# Shaping a minibinder against Caulobacter YbeY

The target was YbeY from Caulobacter vibrioides, an endoribonuclease from a family involved in ribosomal RNA maturation. The site spanned exposed strands, an adjacent helix and nearby loops, mixing hydrophobic side chains with acidic ones.

Target sequence: MTITVDIEIEDEAWTTAEADAEALVWRAAQAVLDAHEDIEGQGIVILLTDDDSVQALNRDFRKKDYATNVLSFPSPPNPEGQIGDIALAYGVCAREAAEQGKPLAHHLQHLVAHGVLHLLGYDHERDDEAEAMEALEREILAGLDVPDPYASDEEGR

Starting binder, 66 residues: MKKFFLEIIMLRALLAQFENAERDERQYYLFEIRKALKKLEDIEEVDETIEYTLKKAEEILKENEQ

Structure prediction before any mutation:
Amino acid sequence: MTITVDIEIEDEAWTTAEADAEALVWRAAQAVLDAHEDIEGQGIVILLTDDDSVQALNRDFRKKDYATNVLSFPSPPNPEGQIGDIALAYGVCAREAAEQGKPLAHHLQHLVAHGVLHLLGYDHERDDEAEAMEALEREILAGLDVPDPYASDEEGR
Amino acid sequence: MKKFFLEIIMLRALLAQFENAERDERQYYLFEIRKALKKLEDIEEVDETIEYTLKKAEEILKENEQ
């Protein structure tokens, strides 16, 4: 059973900043999928787009009229096996990476892993859920040689 | 750049919300679904998941004509 990860780029800023953006996204998504044995479904779409596009999605479906870094939209069960869709906002992601002093490539892979975990049903509304999700994210990202994205949030070391 | 995939994601999200919509919310979602389909009227050579999405949206609009 093979899950197709379709990556679509609708803002050229992504490829200008990261010529390998598609491969970076694919590897992060696939690493999450490989960590799970019993995924039912056949496809995920990941859209690399601009801030205005993500703002529109956030406004229309989350009642927040501002761009955020990543949004995940799980699909209801369907005969085509679509698992869900993910959209990433270039400007927000680039700004966050610069502010945190990390390569955009690492931040991109972190956010993709985060988004795919949401499609698979992980949640971070409660502290225990957030700790479990973050632990899995660290493990997956370590396999991609991406530094722990949560180290500075918790300890400042 | 054409943003067909943004509109596909919007349409899929609308369809998901329509399934759980309360009676007083249904006309809002039907209006938005119709608007999203209009933006996609020129899309060509789409994969089977997108074809399914478009067909489902058309079925919903047809079933709710009144």
């Amino acid at each position: 059973m093979t899950i197709t990860v379709d990556i679509e780029i609708e803002d050229e800023a992504w490829t200008t900043a990261e010529a390998d953006a598609e491969a970076l996204v694919w590897r992060a998504a696939q690493a999450v999928l490989d960590a799970h044995e019993d995924i039912e479904g056949q496809g995920i779409v990941i859209l690399l787009t601009d801030d205005d596009s993500v703002q529109a999605l956030n406004r229309d479906f989350r009642k927040k009229d501002y761009a955020t870094n990543v949004l995940s939209f799980p699909s209801p069960p369907n005969p085509e096996g679509q698992i869900g869709d993910i959209a990433l906002a270039y400007g927000v992601c680039a700004r966050e990476a610069a502010e945190q002093g990390k390569p955009l490539a690492h931040h991109l892979q972190h956010l993709v892993a985060h988004g795919v975990l949401h499609l698979l049903g992980y949640d971070h509304e409660r502290d225990d859920e957030a700790e479990a999700m973050e632990a899995l994210e660290r493990e997956i990202l370590a396999g991609l040689d991406v530094p722990d994205p949560y180290a500075s949030d918790e300890e400042g070391r | 750049m054409k943003k067909f995939f943004l509109e596909i994601i919007m349409l899929r999200a609308l369809l998901a919300q329509f399934e759980n919509a309360e009676r007083d919310e249904r006309q809002y979602y039907l209006f938005e679904i119709r608007k999203a389909l209009k933006k996609l009227e020129d899309i060509e050579e789409v994969d089977e998941t997108i074809e399914y999405t478009l067909k489902k949206a058309e079925e919903i609009l047809k079933e709710n004509e009144q």

The binder's first helix lay across the target's Leu47, Leu57, Phe61, Phe73 and Asp85, while its third helix met the loop around the target's Pro79. All structures and effects described here came from a prediction model's assessment of the interface, not from measurement. Each round was made from, and compared with, the best design so far, called the reference.

## Round 1

Methionine in place of Tyr52, with arginine in place of Lys56, was predicted to stabilize the complex. Lys56 had made no steady contact, whereas Arg56 lay against the target's Pro79 and formed a salt bridge with its Glu80. Met52 kept the tyrosine's packing on Pro79 and Glu80 but gave up Asn78, and the binder's Thr53 gained a hydrogen bond to Glu80.

A better grip on this acidic loop was the likely reason, though the replacements were not separated here. Both entered the reference.

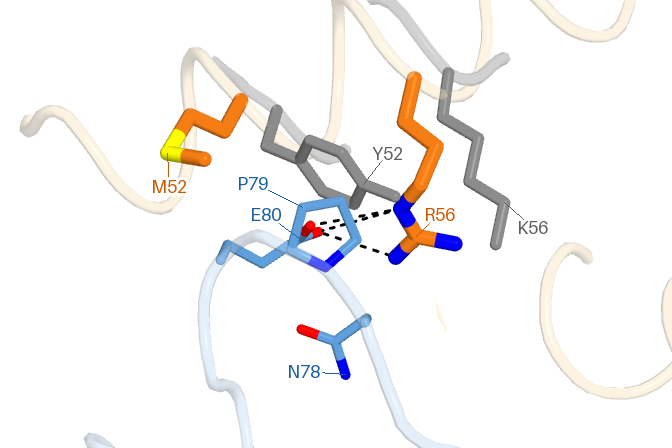
Met52 and Arg56 near the target's Asn78, Pro79 and Glu80, with old side chains gray, new ones orange and target residues blue. Only one of the repeated predictions is pictured each time, with dashes for its possible hydrogen bonds; the description keeps to bonds found in a majority of the models.

## Round 2

With tyrosine in place of Lys3, alanine in place of Leu14 and threonine in place of Gln17, the design came out behind in the prediction. Lys3 had paired with the target's Asp50 and hydrogen-bonded to Ser53, while Tyr3 only grazed the target's Glu8, Ile9 and Glu10. Ala14 still met the target's Phe61, but Thr17 hardly reached it.

The binder's Phe4 and Phe5 also lost their backbone hydrogen bonds to Glu10. New packing by its Phe5 and Leu6 apparently did not compensate, and the reference stood.

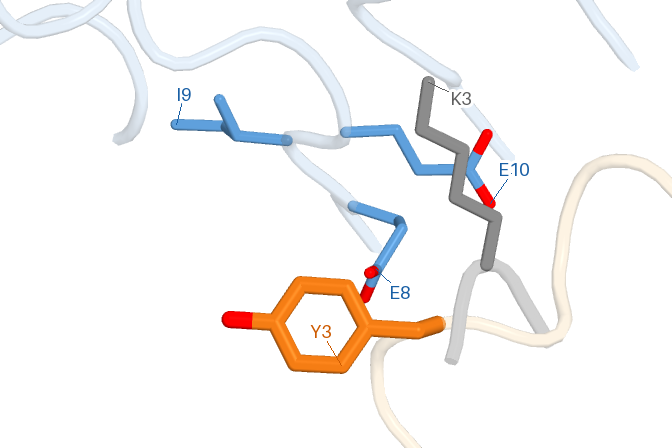
Tyrosine in place of Lys3 beside the target's Glu8, Ile9 and Glu10, with the old binder laid onto the new pose.

## Round 3

Leucine in place of Arg12, tryptophan in place of Ala16 and leucine in place of Arg56 were predicted to impair binding severely. The model could no longer place the binder reliably, so only the old contacts offered clues. Arg12 had formed a salt bridge with the target's Asp85 and packed against Gln82, and Arg56 had paired with Glu80. Leucine could supply neither charge, and tryptophan may have been too bulky where Ala16 met the target's Pro76.

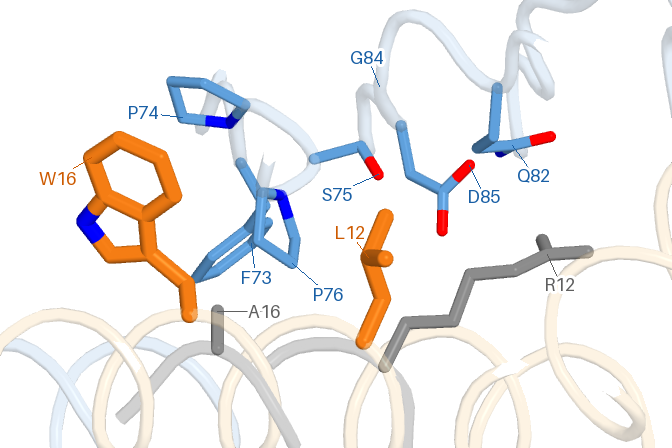
Leucine in place of Arg12 and tryptophan in place of Ala16, near the target's Phe73, Pro76, Gln82 and Asp85.

## Round 4

Methionine in place of Leu6, glutamine in place of Arg12 and lysine in place of Arg56 made predicted binding much weaker. No dependable pose emerged. Leu6 had rested on the target's Ser53 and Leu57, where a more flexible methionine might sit less snugly. Gln12 removed the charge facing Asp85, and Lys56 restored a residue that had not held Glu80 at the start. The blame could not be divided among them.

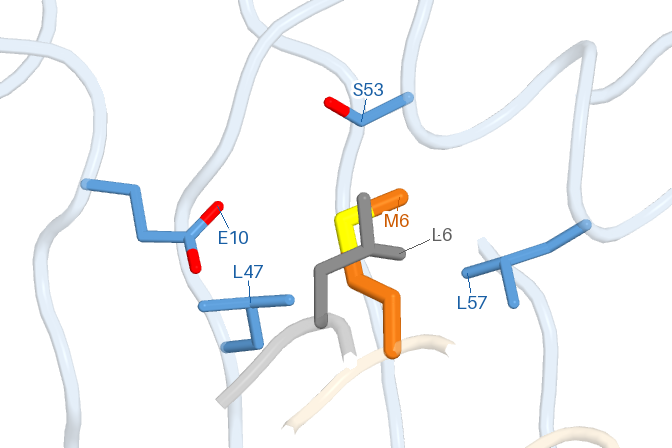
Methionine in place of Leu6, among the target's Glu10, Leu47, Ser53 and Leu57.

## Round 5

Lysine in place of Phe5, valine in place of Arg12 and tyrosine in place of Thr53 put the design far behind in the prediction. Its position on the target was uncertain. Phe5 had covered the target's Glu8 and Leu47, and Thr53 had hydrogen-bonded to Glu80. The variant thus gave up an aromatic face, the salt bridge to Asp85 and a small polar side chain at once, and any of these could have mattered.

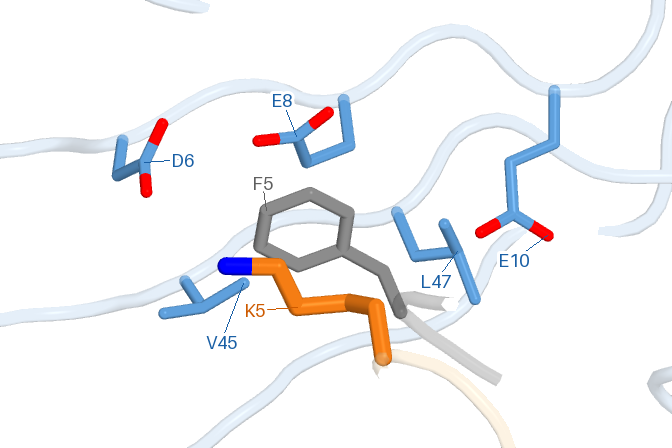
Lysine in place of Phe5, near the target's Glu8, Glu10, Val45 and Leu47.

## Round 6

Leucine in place of Arg12, on its own, was predicted to destabilize the complex greatly. The binder again had no trustworthy placement. Arginine had offered a long chain to lie along the target's Gln82 and a positive tip for Asp85, while leucine would probably leave that carboxylate covered without a partner. This replacement alone could have accounted for the collapse in round 3.

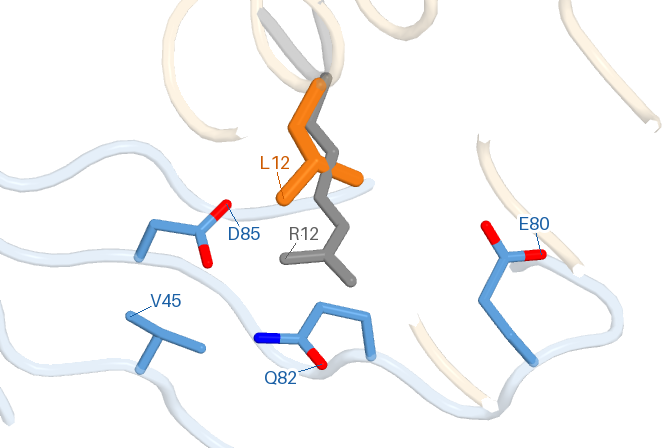
Leucine in place of Arg12 near the target's Val45, Gln82 and Asp85, with the variant laid onto the earlier design's pose.

## Round 7

Predicted binding was far weaker with leucine in place of Met10 and tyrosine in place of Arg12. The model settled on no convincing arrangement. Met10 had spread over the target's Ala56, Leu57 and Phe61, a surface that leucine could plausibly suit too. Tyrosine's inability to form a salt bridge with Asp85 was the likelier problem, although it was not isolated.

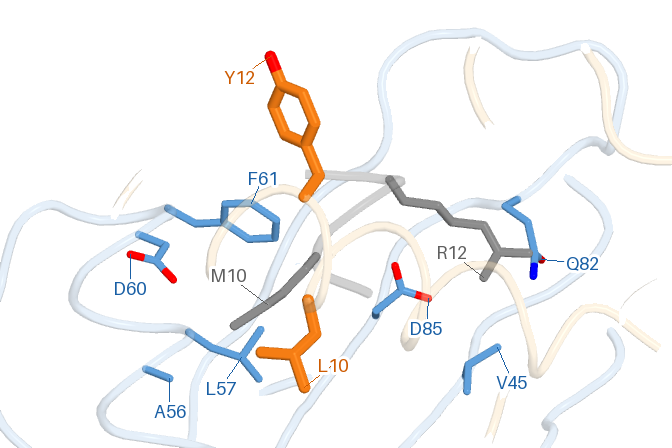
Leucine in place of Met10 and tyrosine in place of Arg12, with the target's Ala56, Leu57, Phe61, Gln82 and Asp85.

## Round 8

Glutamine in place of Arg56 came out behind in the prediction. Shorter and uncharged, it kept no steady hold on the target's Pro79 or Glu80. The binder's Thr49 and Thr53 also let go of Glu80, and Met52 left Pro79, suggesting that Arg56 helped hold that stretch of helix against the loop.

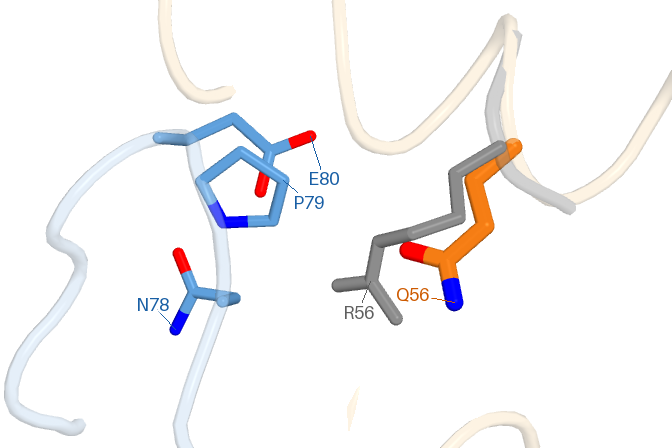
Glutamine in place of Arg56, opposite the target's Asn78, Pro79 and Glu80.

## Round 9

Glutamate in place of Arg56 was predicted to impair binding. The salt bridge to the target's Glu80 vanished, as did the binder's Met52 contact with Pro79 and its Thr53 hydrogen bond. Like charges may have repelled, but neutral glutamine had also fallen behind, so losing arginine's reach and charge was the simpler explanation.

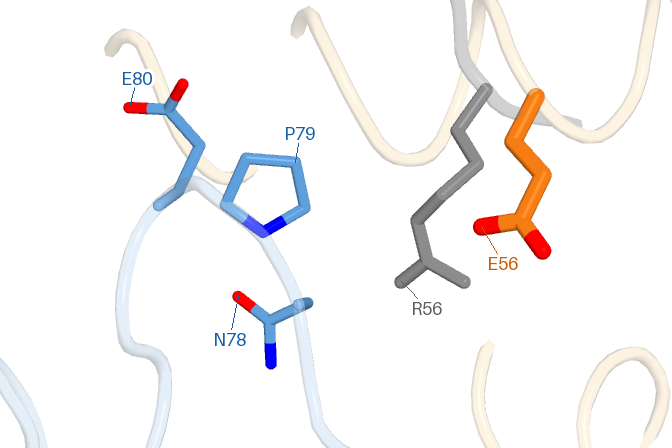
Glutamate in place of Arg56, opposite the target's Asn78, Pro79 and Glu80.

## Round 10

With glutamine in place of Arg12, predicted binding was weaker. Gln12 still lay against the target's Gln82 but lost the salt bridge to Asp85, and the binder's Ala13 slipped off Phe73. The penalty was smaller than with leucine, perhaps because an amide is better tolerated beside a carboxylate. It also implied that the other replacements in round 4 had added to the damage there.

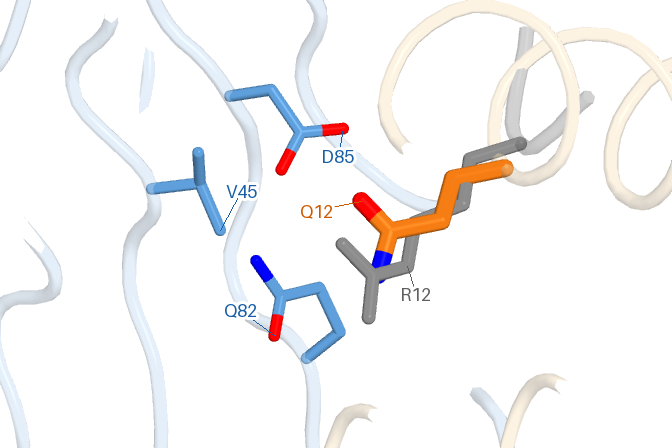
Glutamine in place of Arg12, near the target's Val45, Gln82 and Asp85.

## Round 11

Arginine in place of Leu54 was predicted to improve binding. Neither side chain touched the target steadily, so the contacts did not explain the gain. Extra positive charge might have suited the acidic target from a distance, but that was only a guess. Arg54 was carried forward.

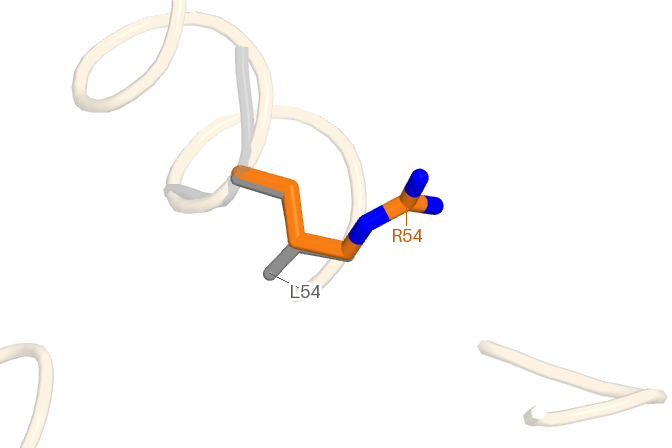
Arginine in place of Leu54, with no target residue close enough to be drawn.

## Round 12

The design with tyrosine in place of Lys3, glutamate in place of Gln17 and arginine in place of Thr49 came out ahead in the prediction. Thr49 had merely touched the target's Glu80. Arg49 formed a salt bridge with the target's Asp6, hydrogen-bonded to Gln82 and packed along Gly43, Glu80 and Gln82. Tyr3 hydrogen-bonded to Asp50, which Lys3 had held by a salt bridge, and Glu17 stayed on Phe61.

Arg49 looked the most likely contributor but was never tested alone. Tyr3 had behaved differently in round 2, showing how context could alter a contact. All three joined the reference.

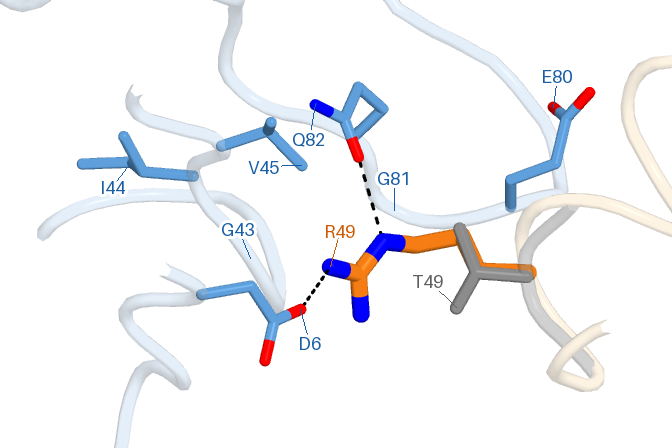
Arginine in place of Thr49, among the target's Asp6, Gly43, Glu80 and Gln82.

## Round 13

Leucine in place of Arg12, leucine in place of Glu19 and lysine in place of Thr53 were predicted to destabilize the complex sharply. No reliable pose remained. Glu19 had touched the target's Pro76 and Thr53 had hydrogen-bonded to Glu80, but the effects of replacing them were probably masked by Leu12. Even the improved reference apparently still depended on the pairing with Asp85.

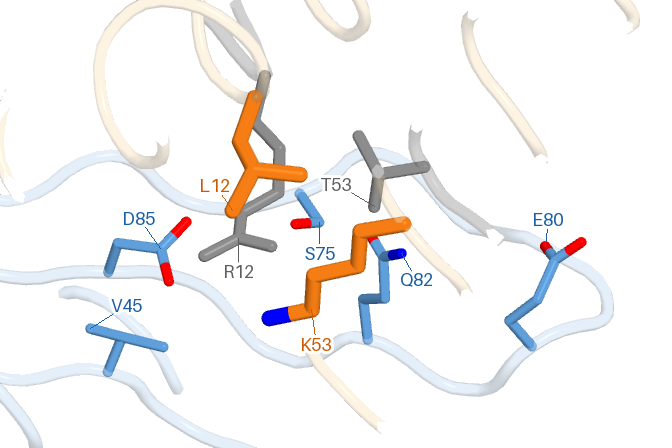
Leucine in place of Arg12 and lysine in place of Thr53, near the target's Glu80, Gln82 and Asp85.

## Round 14

Aspartate in place of Ala16, glutamine in place of Glu51 and leucine in place of Thr53 left predicted binding about level. Asp16 kept the contact with the target's Pro76 and added a hydrogen bond to Ser75. Leu53 exchanged a hydrogen bond to Glu80 for packing, and position 51 stayed clear of the target. The binder's Phe5 and Glu19 lost some packing, so gains and losses may have cancelled. None of these was kept.

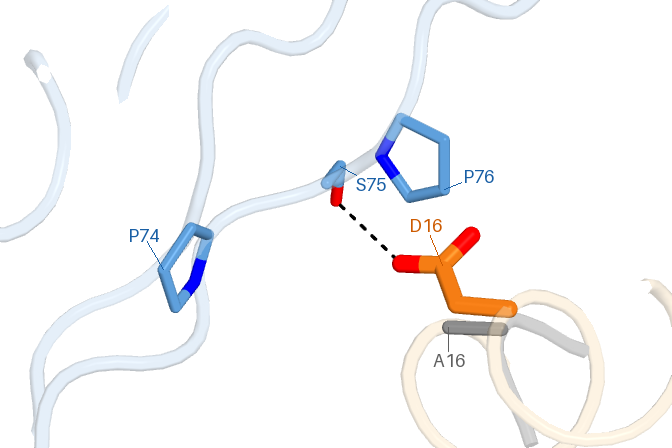
Aspartate in place of Ala16, beside the target's Pro74, Ser75 and Pro76.

## Round 15

Asparagine in place of Leu14 made little difference to the prediction. It rested against the target's Phe61 as leucine had, suggesting that this contact did not require a large hydrophobic side chain. The reference retained Leu14.

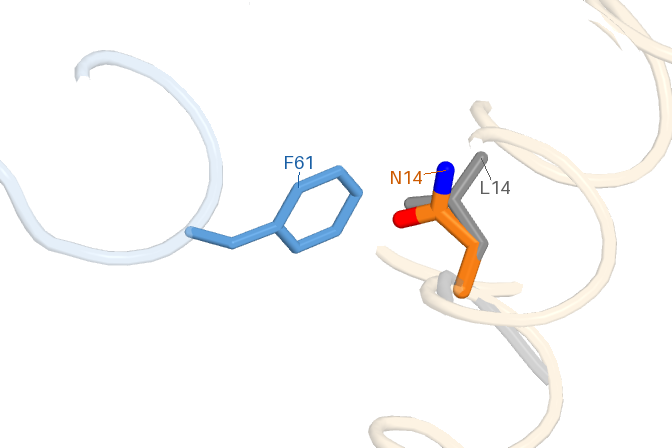
Asparagine in place of Leu14, next to the target's Phe61.

## Round 16

With alanine in place of Ile9, isoleucine in place of Leu14 and leucine in place of Glu17, predicted binding was much weaker. The model could not position the binder with confidence. The binder's Ile9 had nestled among the target's Leu47, Leu57, Phe73 and Asp85, and alanine would probably leave a cavity there. Positions 14 and 17, both on Phe61, had tolerated other changes, making Ala9 the main suspect, though an unconfirmed one.

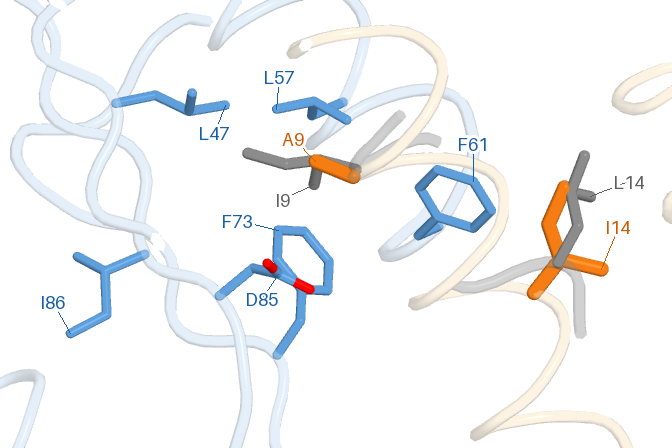
Alanine in place of Ile9 and isoleucine in place of Leu14, with the target's Leu47, Leu57, Phe61 and Phe73.

## The final design

The best design came from round 12 and differed from the start by Tyr3, Glu17, Arg49, Met52, Arg54 and Arg56. It came out far ahead of the starting binder in the prediction, with a confidently modelled interface.

Final sequence: MKYFFLEIIMLRALLAEFENAERDERQYYLFEIRKALKKLEDIEEVDERIEMTRKRAEEILKENEQ

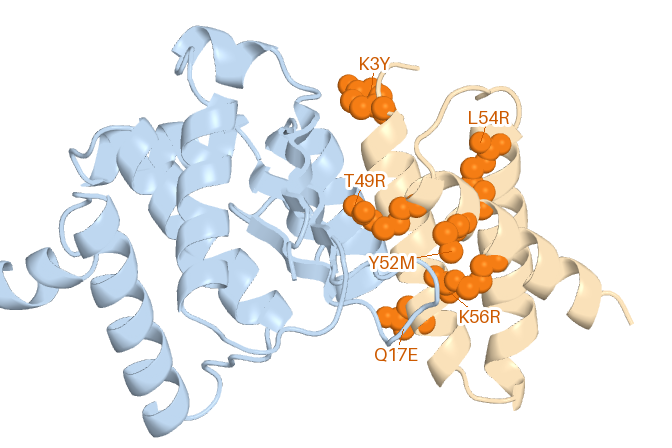
The whole final complex, with the target pale blue, the binder pale orange and side chains that differ from the start as orange spheres.

## What the predictions favored

The predictions favored a hydrophobic first helix flanked by arginines that reached the target's carboxylates. The clearest needs were the binder's Arg12 for Asp85 and Arg56 for Glu80. Arg49, facing the target's Asp6, and Met52, on Pro79, were supported only in combinations, and Arg54 helped without a steady contact.

The binder's Phe5, Leu6, Ile9, Met10 and Ala13 covered the patch formed by the target's Leu47, Leu57, Phe61 and Phe73, while the backbone at binder positions 4 to 6 held the target's Glu10. These looked worth preserving, although none was tested singly. Binder position 14 accepted a polar residue, and positions 16, 17 and 53 appeared to allow some variation.

Above all, the predictions argued against a hydrophobic residue at binder position 12, followed by glutamine there or a neutral or acidic residue at 56. More tentatively, they discouraged shrinking the binder's Ile9.